Mutating a nanobody against a DUF6762 family protein

The target is a DUF6762 family protein from Clostridiaceae: MMEETTVILMERNKETGYLEKEINSYTLQENGNLVDGIYLVKENDTEIIHLKLTTDRDVEDSEFDAIYDNYNGEEFGEMITSIEEVDDTYNPTWEVVFPFIENRDIFQNKLQEVLNKHKEILDESEKITAEA

The starting binder is a nanobody, numbered sequentially along its chain: QVQLQESGGGLVQAGGSLRLSCAASGRTISNYDMGWFRQAPGKEREFVAAVKPNGLIMYYADSVKGRFTISRDNAKNTVFLQMNSLKPEDTAVYYCAGRLSRPLTNTEELYDYWGKGTQVTVSS

Structure prediction before any mutation:
């Protein structure tokens, strides 16, 4: 099943916290329903992506902590710089950080790869959680 | 409780454009997934488009992608559907729908609040 998702990338102003400058828009061919948010932040001379990724269903309270515990973020490898759990969310949510790529097509492919890897890791975590 | 009221429907020639609005009241929709669905006579209601609370992540049915644009103005508690390059098969009653944000935005069973609909008729 093909689902198309349009994502608008904005630059977040560090001082105000507002999303102020539109950078580009991207089309995700699959797994776009897992994106909870994305923005760019300038850090000195670098541009850094913050991407929030979540689940593809409502997670029961009894599963919530186990899904985090079984989620192996190390499987992202060199695709990302860091990953952290996001506190106080309705469903388990992760924030991944990686450098921006100015070439539109290359960055769009990178986003799709990160998203697909997240889906793989999430599916394995949910499988392990369900078997426990 | 959220109350939704659509407007902007009407009769338009094929190839034309319309802009639908959905005014929400009773509660701010700033934390809501908002969507548009449509139903032609004798057919099941089908997904058209949805937008996440921040207005920056949008989903479109294959039949409307490239032609329709969903957007929202949280300050005005309003959702929009810009419909360009309209075709006779776009003829339907268009419904605005909403729910607290969560996954799977294209399934009507997950939407809690519905407007009464606005008719769009596209003549050939």

Every structure and binding outcome here is a computed prediction, and none has been measured.

The first mutant is Y32L+L110A, in the binder's CDR1 and CDR3 loops, where neither original residue keeps a steady contact with the target. Compared with the starting design, it is predicted to enhance affinity. The new residues make no steady contact either, so the contacts do not explain the gain. This mutant becomes the reference, the best design so far, on which further mutations are made.

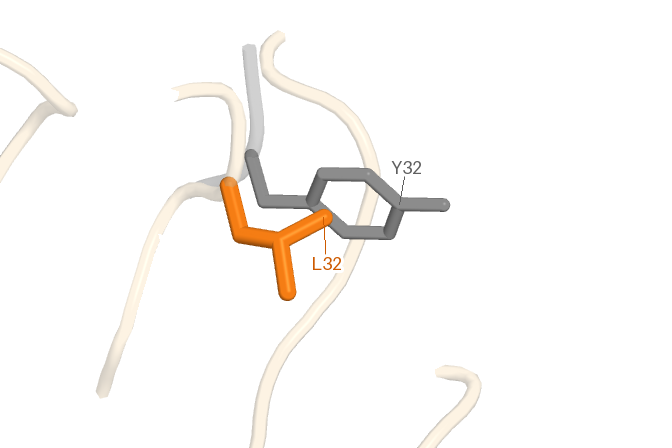
Y32L has no target residue near enough to draw; close-ups show the old side chain in gray, the new in orange and target residues in blue. Dashes in these pictures mark polar contacts in a single prediction; only those that persist from model to model count as bonds in the text.

G55W+L104K changes a CDR2 glycine that grazes target I8 and a CDR3 leucine that rests against target R57. Predicted affinity decreases sharply, and the reference stays. The mutant has no reliably modelled pose. Tryptophan may be too bulky for a site that held glycine, but either mutation could be responsible.

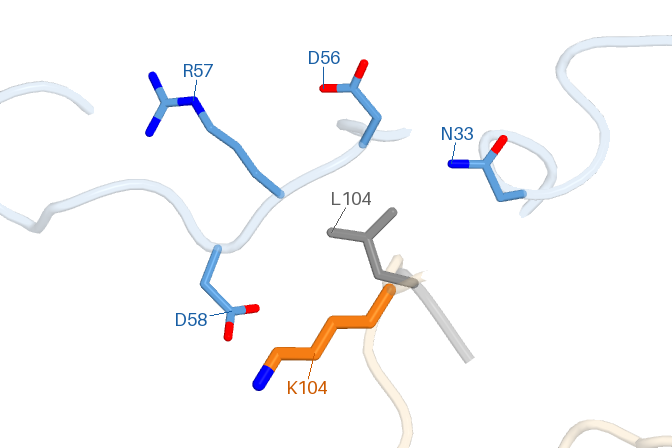
L104K is shown with target N33, D56, R57 and D58.

K52I replaces a CDR2 lysine in light contact with target V35 and D36. It leaves the modelled hold far looser, with no dependable pose, and is dropped. A positive side chain probably suits the neighborhood of acidic D36, a charge that isoleucine cannot complement.

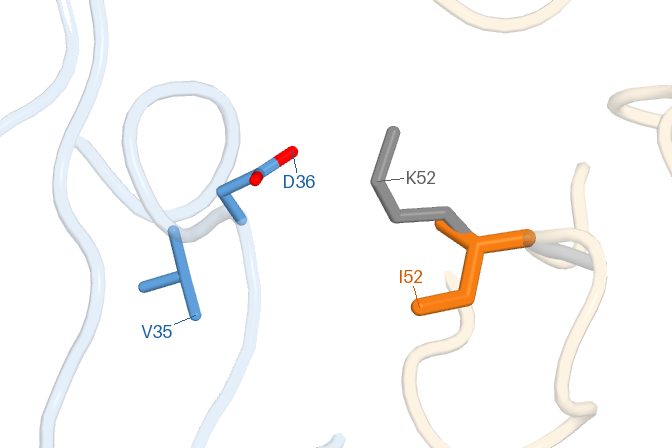
K52I is overlaid on the reference pose beside target V35 and D36.

L100E+P103T alters CDR3, where L100 has no lasting target contact and P103 lies against target T55. The predicted outcome is improved binding, and both mutations join the reference. Binder T103 hydrogen-bonds to the backbone of target T55 and touches both T55 and D56, while E100 stays out of steady contact. Binder R102 gains a hydrogen bond to target Y90, and binder L104 loses its contact with target R57. Threonine can donate hydrogen bonds that proline cannot, a plausible reason for the gain, although its effect is not isolated.

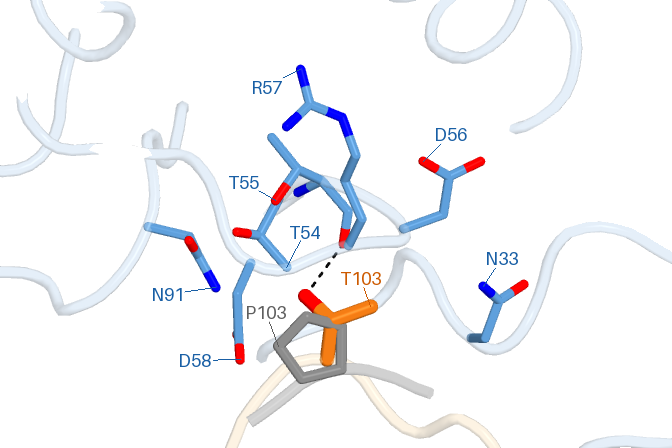
P103T is shown amid target residues including T54, T55 and D56.

G55L+R102H changes the glycine near target I8 and the arginine that forms a salt bridge with target D58 while touching and hydrogen-bonding to target Y90. The pair is predicted to reduce affinity greatly and is not kept. Binder L55 only brushes I8. Binder H102 still touches Y90 but no longer hydrogen-bonds to it, and a hydrogen bond to D58 replaces the salt bridge. Losing the charge pair is probably costly, though losing the glycine may be too.

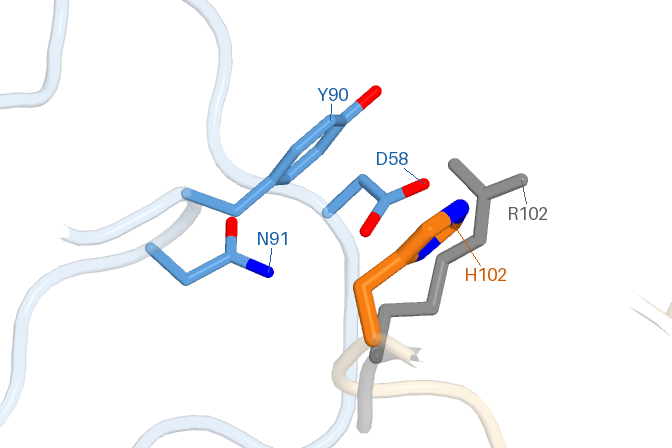
R102H is shown with target D58, Y90 and N91.

L56I+Y59D lies in CDR2. Binder L56 shares a backbone hydrogen bond with target I8 and nestles against I8 and M10, while binder Y59 contacts target T5 and N33. Computed affinity decreases steeply, so the reference stands. I56 keeps the leucine's contacts, and D59 hydrogen-bonds to T5 but sits close to target E3. Repulsion between these two acids may contribute, as may the changed shape at position 56.

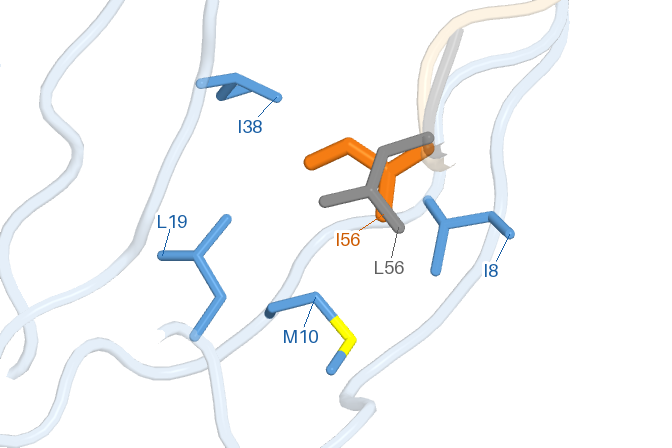
L56I is shown with target I8, M10, L19 and I38.

N106D changes a CDR3 asparagine that touches and hydrogen-bonds to target E3. It leaves the predicted hold much looser and is discarded. The aspartate still touches E3, but the hydrogen bond is gone. Since asparagine and aspartate are nearly the same size, the likely cause is trading a hydrogen-bond donor for a negative charge beside a glutamate.

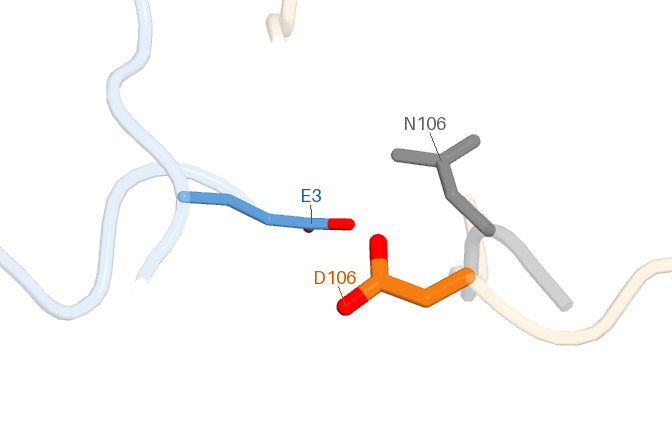
N106D is shown beside target E3.

L56I now comes alone, at the leucine that meets target I8 and M10. The outcome is a large decline in predicted binding, and the reference is unchanged. This time no trustworthy pose emerges. Isoleucine is as large as leucine and also hydrophobic, but it branches closer to the backbone, which suggests that shape matters here. The earlier loss with L56I+Y59D therefore cannot simply be blamed on the aspartate.

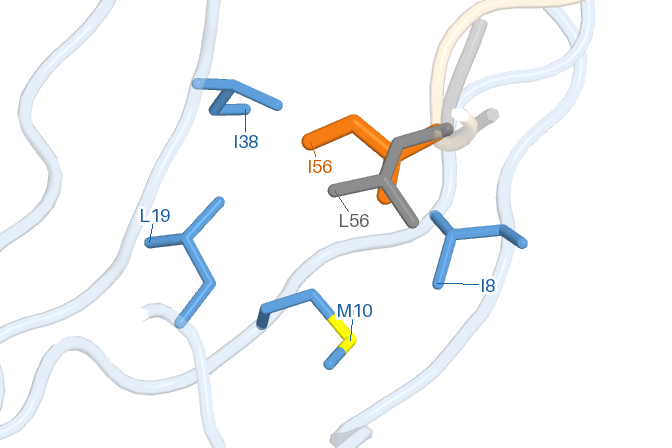
L56I alone is shown among target I8, M10, L19 and I38.

In M58S+T103K, the original CDR2 methionine pairs its backbone with target T6 and leans on T6 and I8, while the threonine engages target T55 and D56. The mutant is predicted to reduce affinity and is set aside. Binder S58 keeps the backbone bond but loses the packing. Binder K103 merely skims target D58, and binder R102 loses its hydrogen bond to target Y90. Serine seems too small to cover the target's strand, and lysine may be too long for the threonine's site.

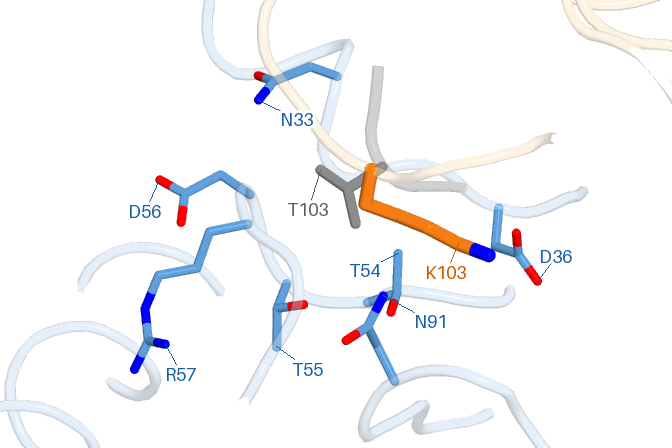
T103K is shown with target residues including T55, D56 and R57.

L56H+I57L changes the leucine on target I8 and M10 and its CDR2 neighbor, which rests on target V7. Predicted affinity decreases greatly, and neither mutation is retained. With no reliable pose, the new contacts are unknown. A polar ring may suit this hydrophobic patch poorly, and leucine at 57 may fit differently from isoleucine.

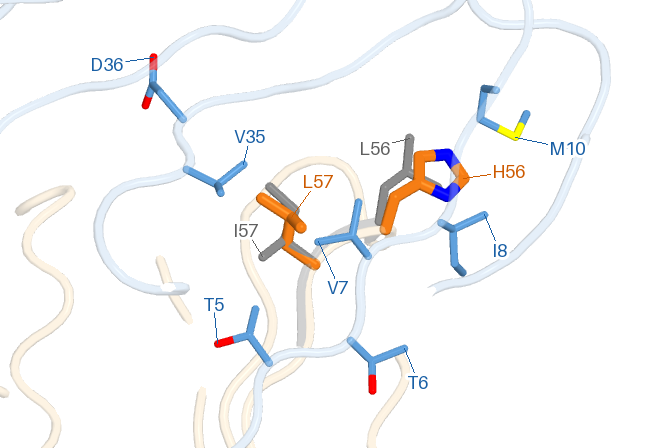
L56H+I57L is overlaid on the reference pose near target V7, I8 and M10.

I57K+M58N replaces two residues that together cover target T6, V7 and I8. It leaves the computed hold far looser and is not carried forward. The binder cannot be placed with confidence. Charged and polar side chains are probably poor substitutes for the hydrophobic pair along this strand, though their separate effects are unknown.

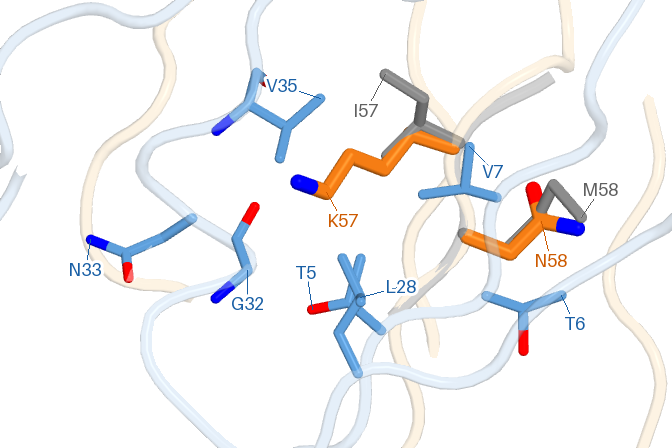
I57K+M58N is overlaid on the reference pose near target T5, T6 and V7.

L56V+T103N changes the leucine against target I8 and M10 and the threonine bonded to the backbone of target T55. Predicted binding declines, so the reference remains. Binder V56 keeps the leucine's partners, but N103 hydrogen-bonds instead to the backbone of target N33 and V35, touching N33 and T54. Binder L104 regains contact with target R57, while binder I57 loses target V7. The redirected bonds may shift the binder on the strand, or valine's early branching may fit poorly.

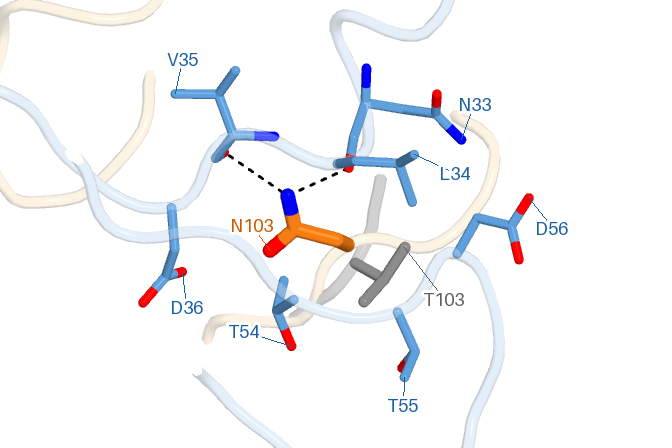
T103N is shown with target residues including N33, V35, T54 and T55.

L56G+R102F changes the leucine that contacts target I8 and M10 and the arginine that engages target D58 and Y90. It is predicted to reduce affinity severely and is dropped. No convincing pose results. Glycine has no side chain to pack and phenylalanine cannot form a salt bridge, so both could contribute.

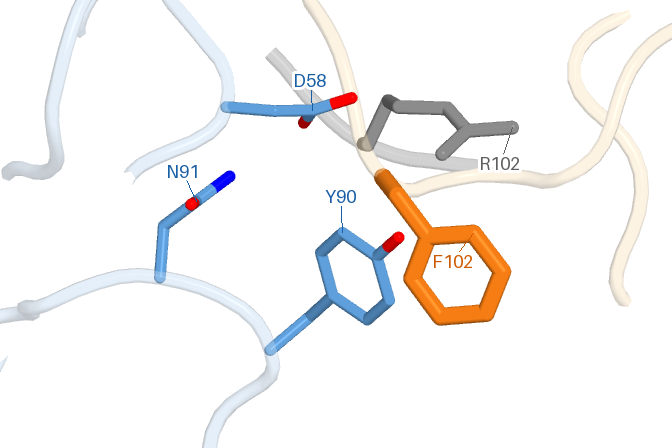
R102F is overlaid on the reference pose with target D58, Y90 and N91.

I57S+R102W replaces the isoleucine on target V7 and the same arginine at target D58 and Y90. Modelled affinity decreases sharply, and the reference holds. The pose is uncertain, but serine presumably gives up hydrophobic contact, and tryptophan offers D58 no opposite charge.

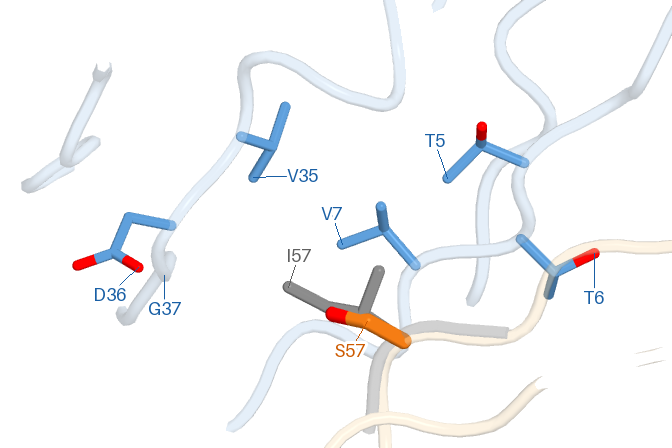
I57S is overlaid on the reference pose near target V7 and V35.

T105S removes a methyl group from a CDR3 residue that only brushes target D56. It leaves the predicted hold tighter and enters the reference. S105 itself has no steady target contact. Elsewhere, binder K52 settles against target D36, binder T103 trades packing against target T55 for N33, and binder Y59 loses contact with target T5. The benefit is probably indirect, with the smaller residue letting the interface readjust.

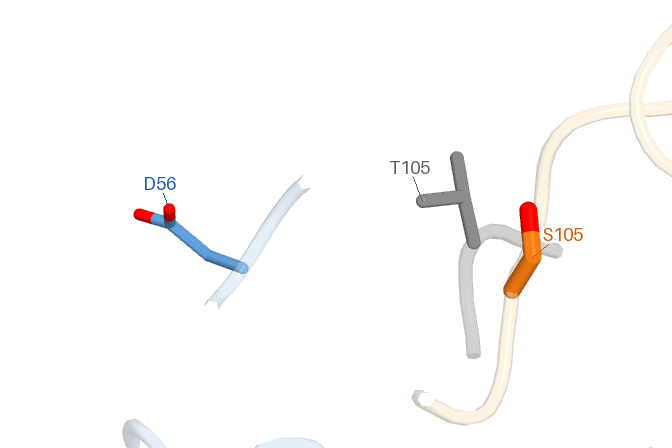
T105S is shown beside target D56.

G55L+L104I changes two residues in faint contact with target I8 and N33, respectively. The outcome is a large decline in predicted binding, with no dependable pose, and the mutant is not kept. Every mutant that replaces G55 fares much worse, hinting that CDR2 needs glycine's small size or backbone freedom, but each also carries a second mutation.

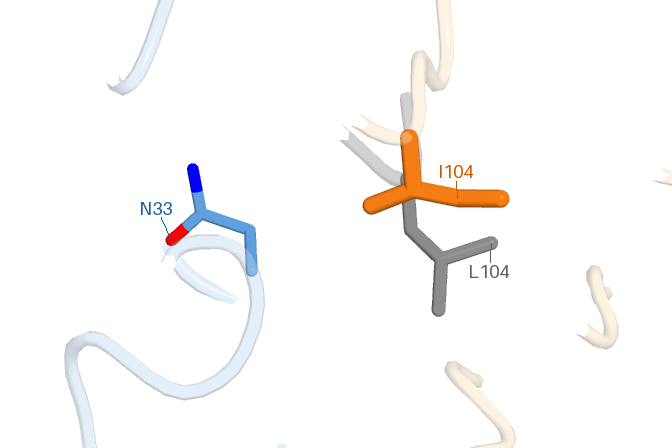
L104I is shown beside target N33.

The best design overall is Y32L+L100E+P103T+T105S+L110A, predicted to bind far better than the start: QVQLQESGGGLVQAGGSLRLSCAASGRTISNLDMGWFRQAPGKEREFVAAVKPNGLIMYYADSVKGRFTISRDNAKNTVFLQMNSLKPEDTAVYYCAGRESRTLSNTEEAYDYWGKGTQVTVSS

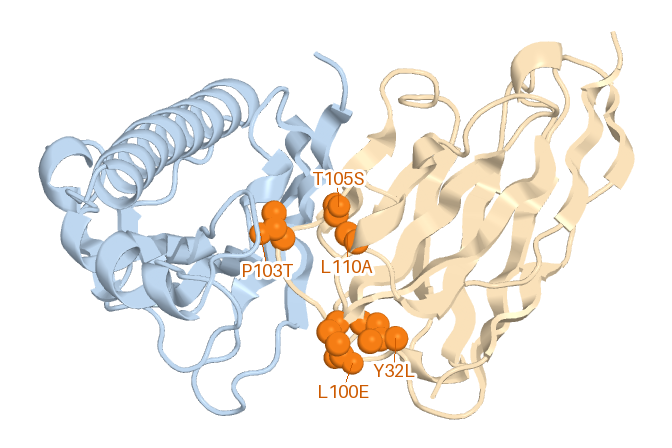
The final complex shows the target in pale blue and the binder in pale orange, with the mutated side chains as orange spheres.

The predictions favor a binder that runs along the target's N-terminal strand, with binder L56, M58 and Y60 making backbone hydrogen bonds to target I8, T6 and E4, respectively. Hydrophobic side chains cover this stretch: L56 on target I8 and M10, I57 on target V7 and V35, and M58 on target T6 and I8. The case for leucine at 56 is the clearest, since even isoleucine alone is disfavored.

Around that core, the predictions favor positive charges and hydrogen-bond donors facing the target's acids. Binder K52, K65 and R102 form salt bridges with target D36, E4 and D58, and R102 also bonds to target Y90. Binder N106 hydrogen-bonds to target E3, which the rings of binder F47 and Y59 also touch. Threonine at 103 reaches the backbone of target T55, and serine is preferred over threonine at 105.

The predictions argue against placing an acid near target E3 or exchanging binder K52 for a hydrophobic residue. Less certainly, because the evidence comes from paired mutations, they also disfavor polar residues at 57 and 58, bulk at 55, longer side chains at 103 and the loss of arginine at 102.